# Editing a nanobody against an archaeal heavy metal transporter

A lysine stands out on one helix of this target, an archaeal heavy metal transporter, surrounded by acidic side chains, aliphatic ones and a short loop. A nanobody facing this site was edited in successive designs, each built on the running best. Every structure and outcome below came from computation rather than experiment.

Target sequence: MSVLELSYICIKSFILLIRMVKIEIKTKGMHCTSCEILVKDSLMEAGVDKVEASYKSGIISVDFDENKISKEDIIKIIKLEGYEIE

Starting nanobody: QVQLQESGGGLVQAGGSLRLSCAASGNFLIIRESGWYRQAPGKEREFVASIERHGGANYADSVKGRFTISRDNAKNTVYLQMNSLKPEDTAVYYCAVEVIERGSDNDLTTYWGQGTQVTVSS

Backbone model:
């Protein structure tokens, strides 16, 4: 196995890890712990890897694989749950 | 594209029970609402039951107390437990799911199953 082949394999693995992304989305309309649970459940069902939501700050933090789901799809789900994106 | 696999229909005597299943697969983000409709020969398709993604269930008056709709989110499957069946429940039962599709602008799309026959004999 050549140095170029080993480098390619390492780069390919690193590229897959880079596709894991964390975003923070500021929202309006989340007022209680039940709201946090519902939006977390919806995003997890759609295939994100991790969700944190705070009704106090209105921030939803999402860890996801861009190969599985897009930022635009995540925003679509949040809007369909009834929240505005700031 | 979404595929629905319905199962659980058949022939049963009055007073008996059946459990219908509808498994959704394909390129969708989430199922927003699922339901069952039925059509008897010579009649229009009618609503039977629906369940919203957060658990709210609705029933036609003719089936309340006898039928129970439920959802398994991990399997993307909706179930209809049909108890105390009557000959009047004889129909083709259709699964319907309303999904949010991946990569589409804000589109809600309803997909229909091919139907499963339920026959309730006297």
């Amino acid at each position: 196995m050549s140095v170029l082949e080993l480098s390619y394999i390492c780069i390919k693995s690193f590229i897959l890890l880079i596709r894991m992304v964390k975003i923070e989305i500021k929202t309006k309309g989340m007022h209680c712990t039940s709201c946090e649970i519902l939006v977390k459940d919806s995003l997890m069902e759609a295939g994100v890897d991790k969700v944190e939501a705070s009704y106090k700050s209105g921030i939803i933090s999402v860890d996801f694989d861009e190969n599985k789901i897009s930022k635009e799809d995540i925003i679509k789900i949040i809007k369909l749950e009834g929240y505005e994106i700031e | 594209q979404v595929q629905l696999q319905e199962s659980g229909g058949g022939l049963v005597q009055a007073g008996g029970s059946l459990r219908l299943s509808c498994a959704a697969s394909g390129n969708f983000l989430i199922i927003r609402e699922s339901g069952w409709y039925r059509q008897a020969p010579g009649k229009e398709r009618e609503f039977v039951a629906s369940i919203e993604r957060h658990g709210g269930a609705n029933y036609a008056d003719s089936v309340k107390g006898r039928f129970t709709i439920s959802r398994d989110n991990a399997k993307n499957t909706v179930y209809l437990q049909m108890n105390s069946l009557k000959p009047e429940d004889t129909a083709v039962y259709y699964c319907a799911v309303e999904v949010i599709e991946r990569g589409s602008d804000n589109d809600l799309t309803t997909y229909w199953g091919q139907g499963t026959q339920v026959t309730v004999s006297s």

Residues are numbered sequentially along each chain, without an antibody numbering scheme. At the start, the binder's CDR1 lay against the target's aliphatic residues, CDR2 faced its E45 and E81, and CDR3 ran past that lysine, K76.

## 1. N106R

The binder's N106, in CDR3, only grazed target K76. Introduced into the starting design, N106R produced no net change in predicted binding. The arginine also just brushed K76, suggesting that this position lay at the edge of the interface. The edit was dropped.

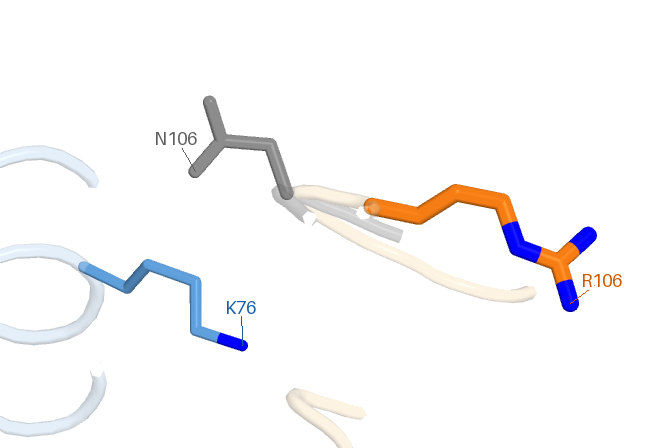
N106R beside target K76, with the old side chain in gray, the new one in orange and target residues in blue. The close-ups each come from a single predicted structure, whose polar contacts are dashed; the text follows the consensus of the predictions, so the two can differ.

## 2. L29V + I100M + N106R

Binder L29, in CDR1, rested on target I69, D73 and I77, while I100, in CDR3, lay against target K76 and L80. Together with N106R, the edits proved neutral for predicted binding and were not kept. The valine traded target I69 for A46, and the methionine met target D73, K76 and I77. Both remained hydrophobic, which probably explained the tolerance.

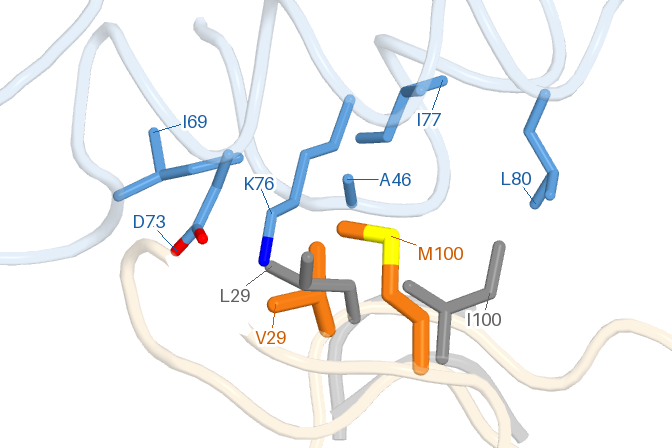
L29V + I100M among target A46, I69, D73, K76, I77 and L80.

## 3. E101K + N106R

Binder E101, in CDR3, made a backbone hydrogen bond to target K76, which N106 grazed. Modelled engagement of the target by this variant persisted about unchanged, and the running best stood. No reliable pose emerged, so the contacts could not explain the result.

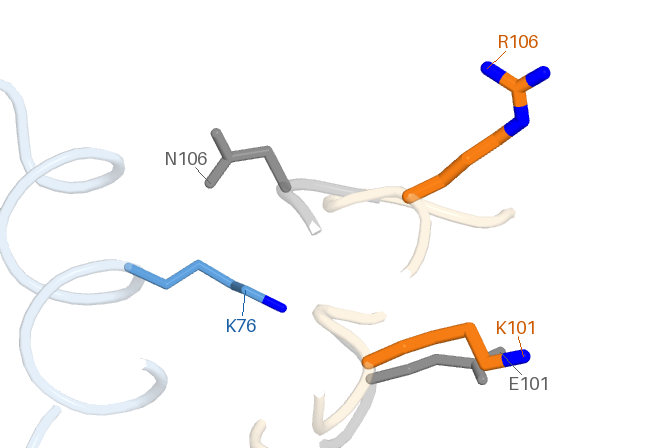
E101K + N106R near target K76.

## 4. L29H + R53P + N106D

Binder R53, in CDR2, hydrogen-bonded to target S42 and formed salt bridges with target E45 and E81. L29 covered the patch around target I69, and N106 was peripheral. As a result of these edits, predicted affinity decreased, and they were discarded. The pose was uncertain. A polar ring on a hydrophobic patch or a proline constraining CDR2 could have been responsible.

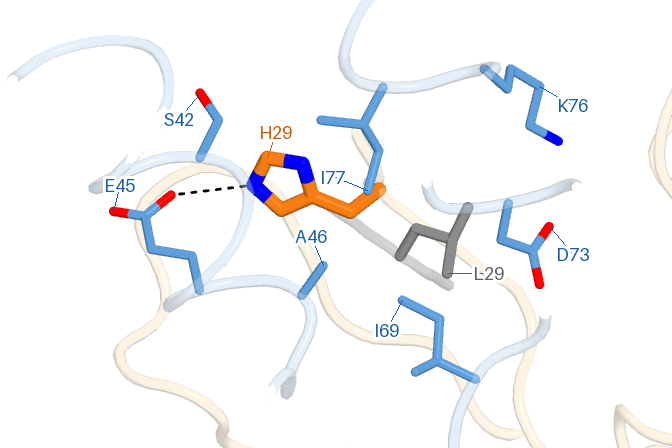
L29H with nearby target residues, including A46, I69, D73 and I77.

## 5. R53S + E101D

Binder R53 reached target S42, E45 and E81, and E101 bonded to target K76. Introduced into the running best, the pair left predicted binding about level and was not adopted. The aspartate kept the backbone bond, while the serine made no lasting contact. Binder L108 newly met target L80. The salt bridges of R53 thus seemed dispensable, perhaps because exposed ion pairs compete with water.

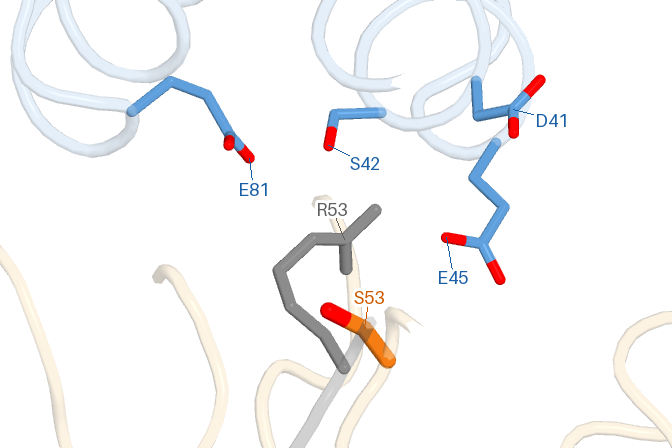
R53S opposite target D41, S42, E45 and E81.

## 6. H54R + G103F

Binder H54, in CDR2, touched target L38 and hydrogen-bonded to target E81. G103, in CDR3, offered only a backbone bond to target D73. The pair was a predicted upgrade to binding and became the running best.

The arginine formed a salt bridge with target E81 and hydrogen bonds to target S42 and the L38 backbone. The phenylalanine kept the bond to D73 and spread across the target's loop from N67 to S70. Charge pairing and newly buried surface were both plausible contributors, but neither edit was tested alone.

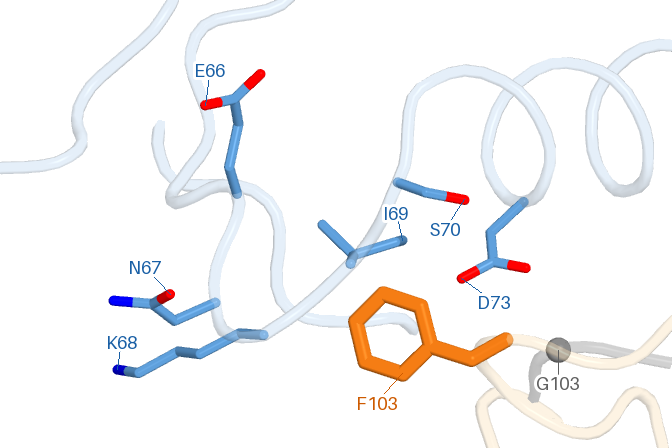
G103F beside target E66, N67, K68, I69, S70 and D73.

## 7. R32Y + R102I + S104G

Binder R32, in CDR1, leaned on target L80. In CDR3, R102 hydrogen-bonded to the backbone of target K68, and S104 used its own backbone to bond with target K76. Predicted engagement by this variant waned, so it was set aside. No dependable pose was found. Isoleucine lacks arginine's side-chain donors and glycine may have loosened the loop, but the three effects could not be separated.

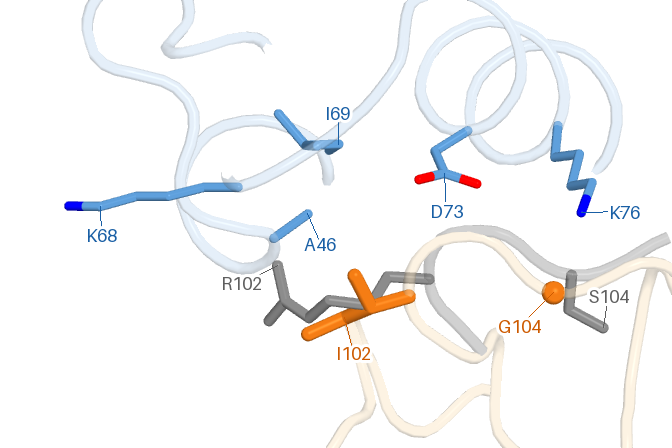
R102I + S104G near target A46, K68, I69, D73 and K76.

## 8. R53Q

In the running best, binder R53 bonded to target S42 and paired with target E45. After R53Q, predicted affinity held, and the arginine stayed. The glutamine hydrogen-bonded to both target residues, again suggesting that a positive charge was optional here.

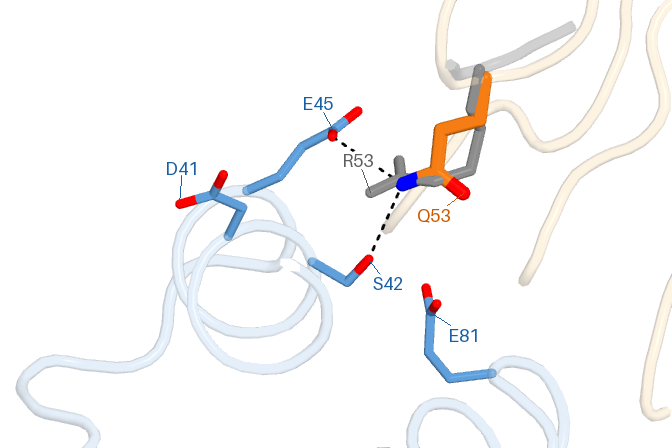
R53Q facing target D41, S42, E45 and E81.

## 9. R32L + F103Y

Binder R32 touched target L80, and F103 covered the target's N67 to S70 loop. Introduced into the running best, these edits produced a predicted loss in binding and were rejected. The model gave no trustworthy pose. Either the lost charge at position 32 or the added hydroxyl at 103 might have mattered.

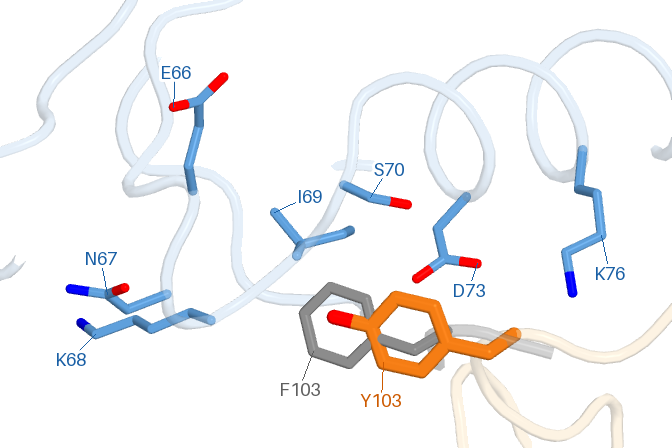
F103Y beside the target's E66 to S70 loop, D73 and K76.

## 10. R53V + S104I

Binder R53 engaged target S42 and E45, while the S104 backbone bonded to target K76. The pair was a large downgrade to predicted binding and was abandoned. Its pose was unresolved. Both replacements were β-branched and nonpolar, and may have strained their loops or sat poorly against polar partners.

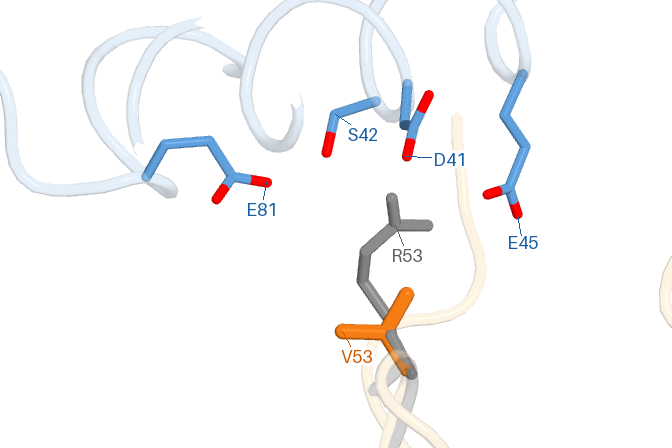
R53V laid onto the earlier design's pose, near target D41, S42, E45 and E81.

## 11. F103Q + S104N

Binder F103 lay across the target's loop and bonded to target D73, with S104 alongside at target K76. Modelled engagement by this variant weakened, leaving the running best in place. Without a reliable pose, losing the aromatic surface was a reasonable explanation, although the asparagine could also have contributed.

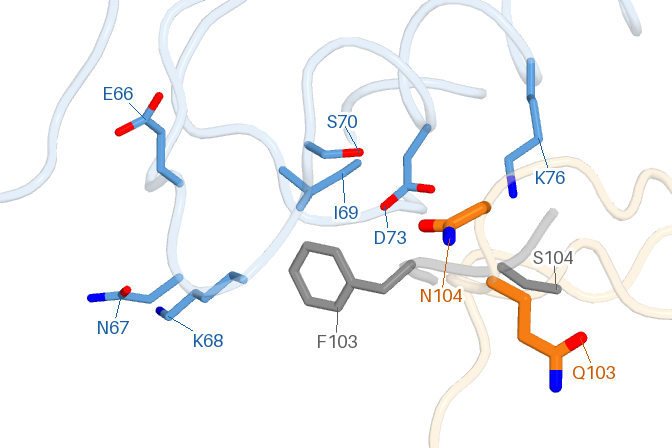
F103Q + S104N laid onto the earlier design's pose, beside target E66 to S70, D73 and K76.

## 12. L29D

Binder L29 now nestled against target A46, I69 and D73. As a result of L29D, predicted affinity fell sharply, and the leucine was retained. No convincing pose remained. The edit probably forced a carboxylate into a largely hydrophobic spot, next to the like charge of target D73.

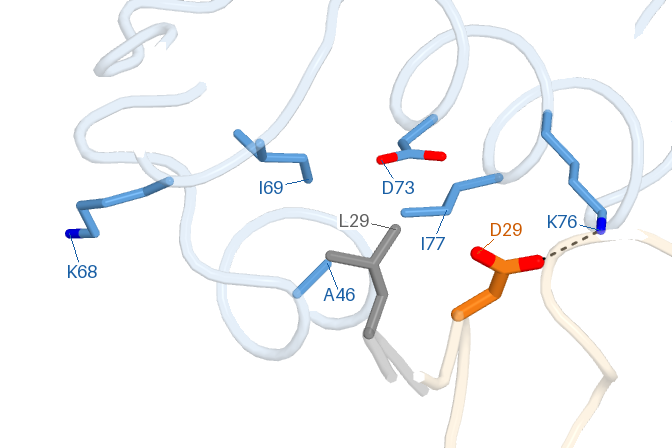
L29D among target A46, K68, I69, D73, K76 and I77.

## 13. L29Y

The same leucine, against target A46, I69 and D73, was next exchanged for tyrosine. Introduced into the running best, L29Y lowered predicted binding and was not kept. The pose was again uncertain. Since valine had been tolerated in design 2, the spot appeared to prefer a compact aliphatic side chain to a bulky or polar one.

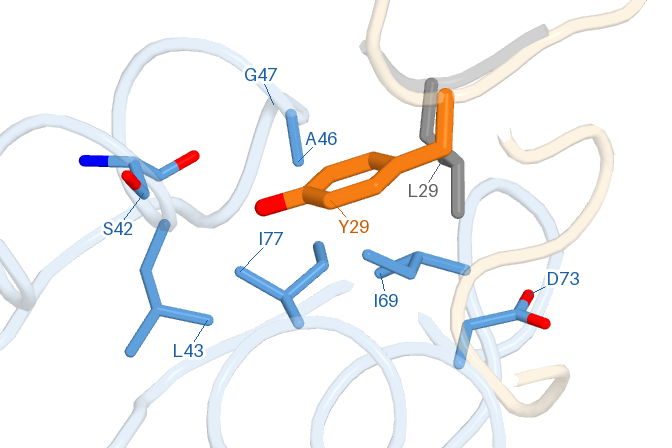
L29Y laid onto the earlier design's pose, near target residues including A46, I69, D73 and I77.

## 14. I30Y + R53M + E101P

Binder I30, in CDR1, touched target S42 and I77. R53 engaged target S42 and E45, and E101 had supplied a backbone bond to target K76. The combination was a predicted downgrade and went no further. No pose could be trusted. Tyrosine may have crowded the helices, methionine given up polar bonds, or proline distorted CDR3.

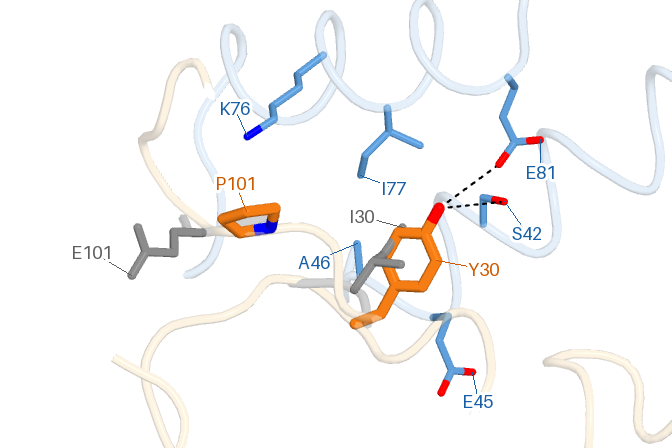
I30Y + E101P near target S42, E45, A46, K76, I77 and E81.

## 15. R32K

Binder R32 rested on target L80. Predicted engagement by the R32K variant intensified, making it the running best. The lysine kept the contact with L80, and nearby binder I30 gained contacts with target E45 and L80. The slimmer side chain may have let CDR1 settle closer while preserving the charge.

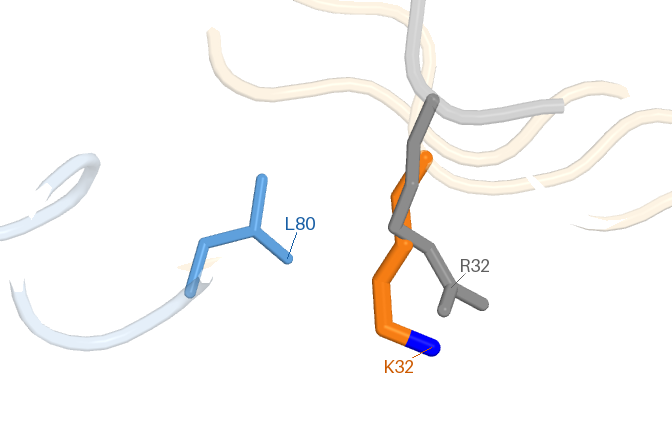
R32K against target L80.

## 16. I100L

Binder I100 sat against target K76, I77 and L80. As a result of I100L, predicted affinity increased, and the edit was carried forward. The leucine touched the same residues, and the backbone bond from binder E101 to target K76, which had lapsed, reappeared. Moving the branch away from the backbone probably helped CDR3 fit the helix.

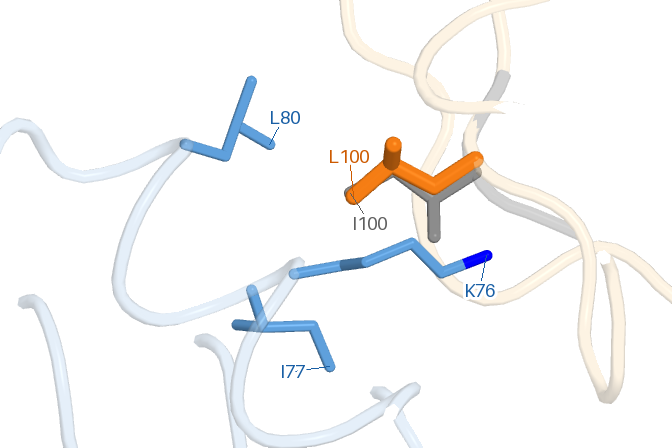
I100L against target K76, I77 and L80.

## 17. G56I + V99A + D105P

Binder G56, in CDR2, and V99 and D105, in CDR3, had no persistent contact with the target. Introduced together, the edits produced a predicted gain in binding and joined the running best. None of the new side chains made a lasting contact either. Binder L108 gained target L80, while I30 lost target S42. These shifts did not clearly explain the gain, though altered loop shape or stiffness might have.

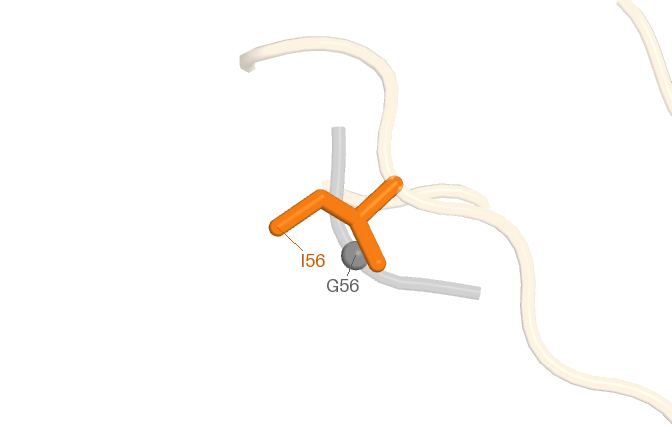
G56I, with no target residue close enough to be drawn.

## What the target wants from a binder

Design 17 was the best overall, carrying R32K + H54R + G56I + V99A + I100L + G103F + D105P. Its predicted binding was far better than that of the start, although the modelled interface was only moderately confident.

Final nanobody: QVQLQESGGGLVQAGGSLRLSCAASGNFLIIKESGWYRQAPGKEREFVASIERRGIANYADSVKGRFTISRDNAKNTVYLQMNSLKPEDTAVYYCAVEALERFSPNDLTTYWGQGTQVTVSS

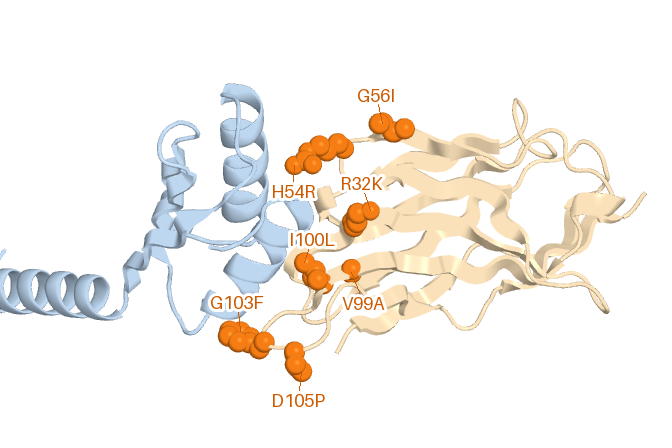
The final complex, with the target in pale blue, the binder in pale orange and side chains differing from the start as orange spheres.

The predictions favored aliphatic side chains over the target's I69, I77 and L80, supplied by binder L29, I30, L100 and L108. Leucine was preferred to isoleucine at binder position 100, and lysine to arginine at 32. Target K76 was held by backbone hydrogen bonds from binder E101, S104 and N106, with R102 bonding to the target's backbone nearby.

On the flanks, the models favored binder R54 at target S42 and E81 together with F103 over the target's loop, a benefit shown only for the pair. Binder position 53 tolerated arginine, glutamine or serine, so polarity appeared sufficient there.

The predictions argued most directly against an acidic or bulky aromatic residue at binder position 29. Less certainly, because those edits came in combinations, they disfavored nonpolar residues at 53, proline at 53 or 101, and replacing R102, F103 or S104.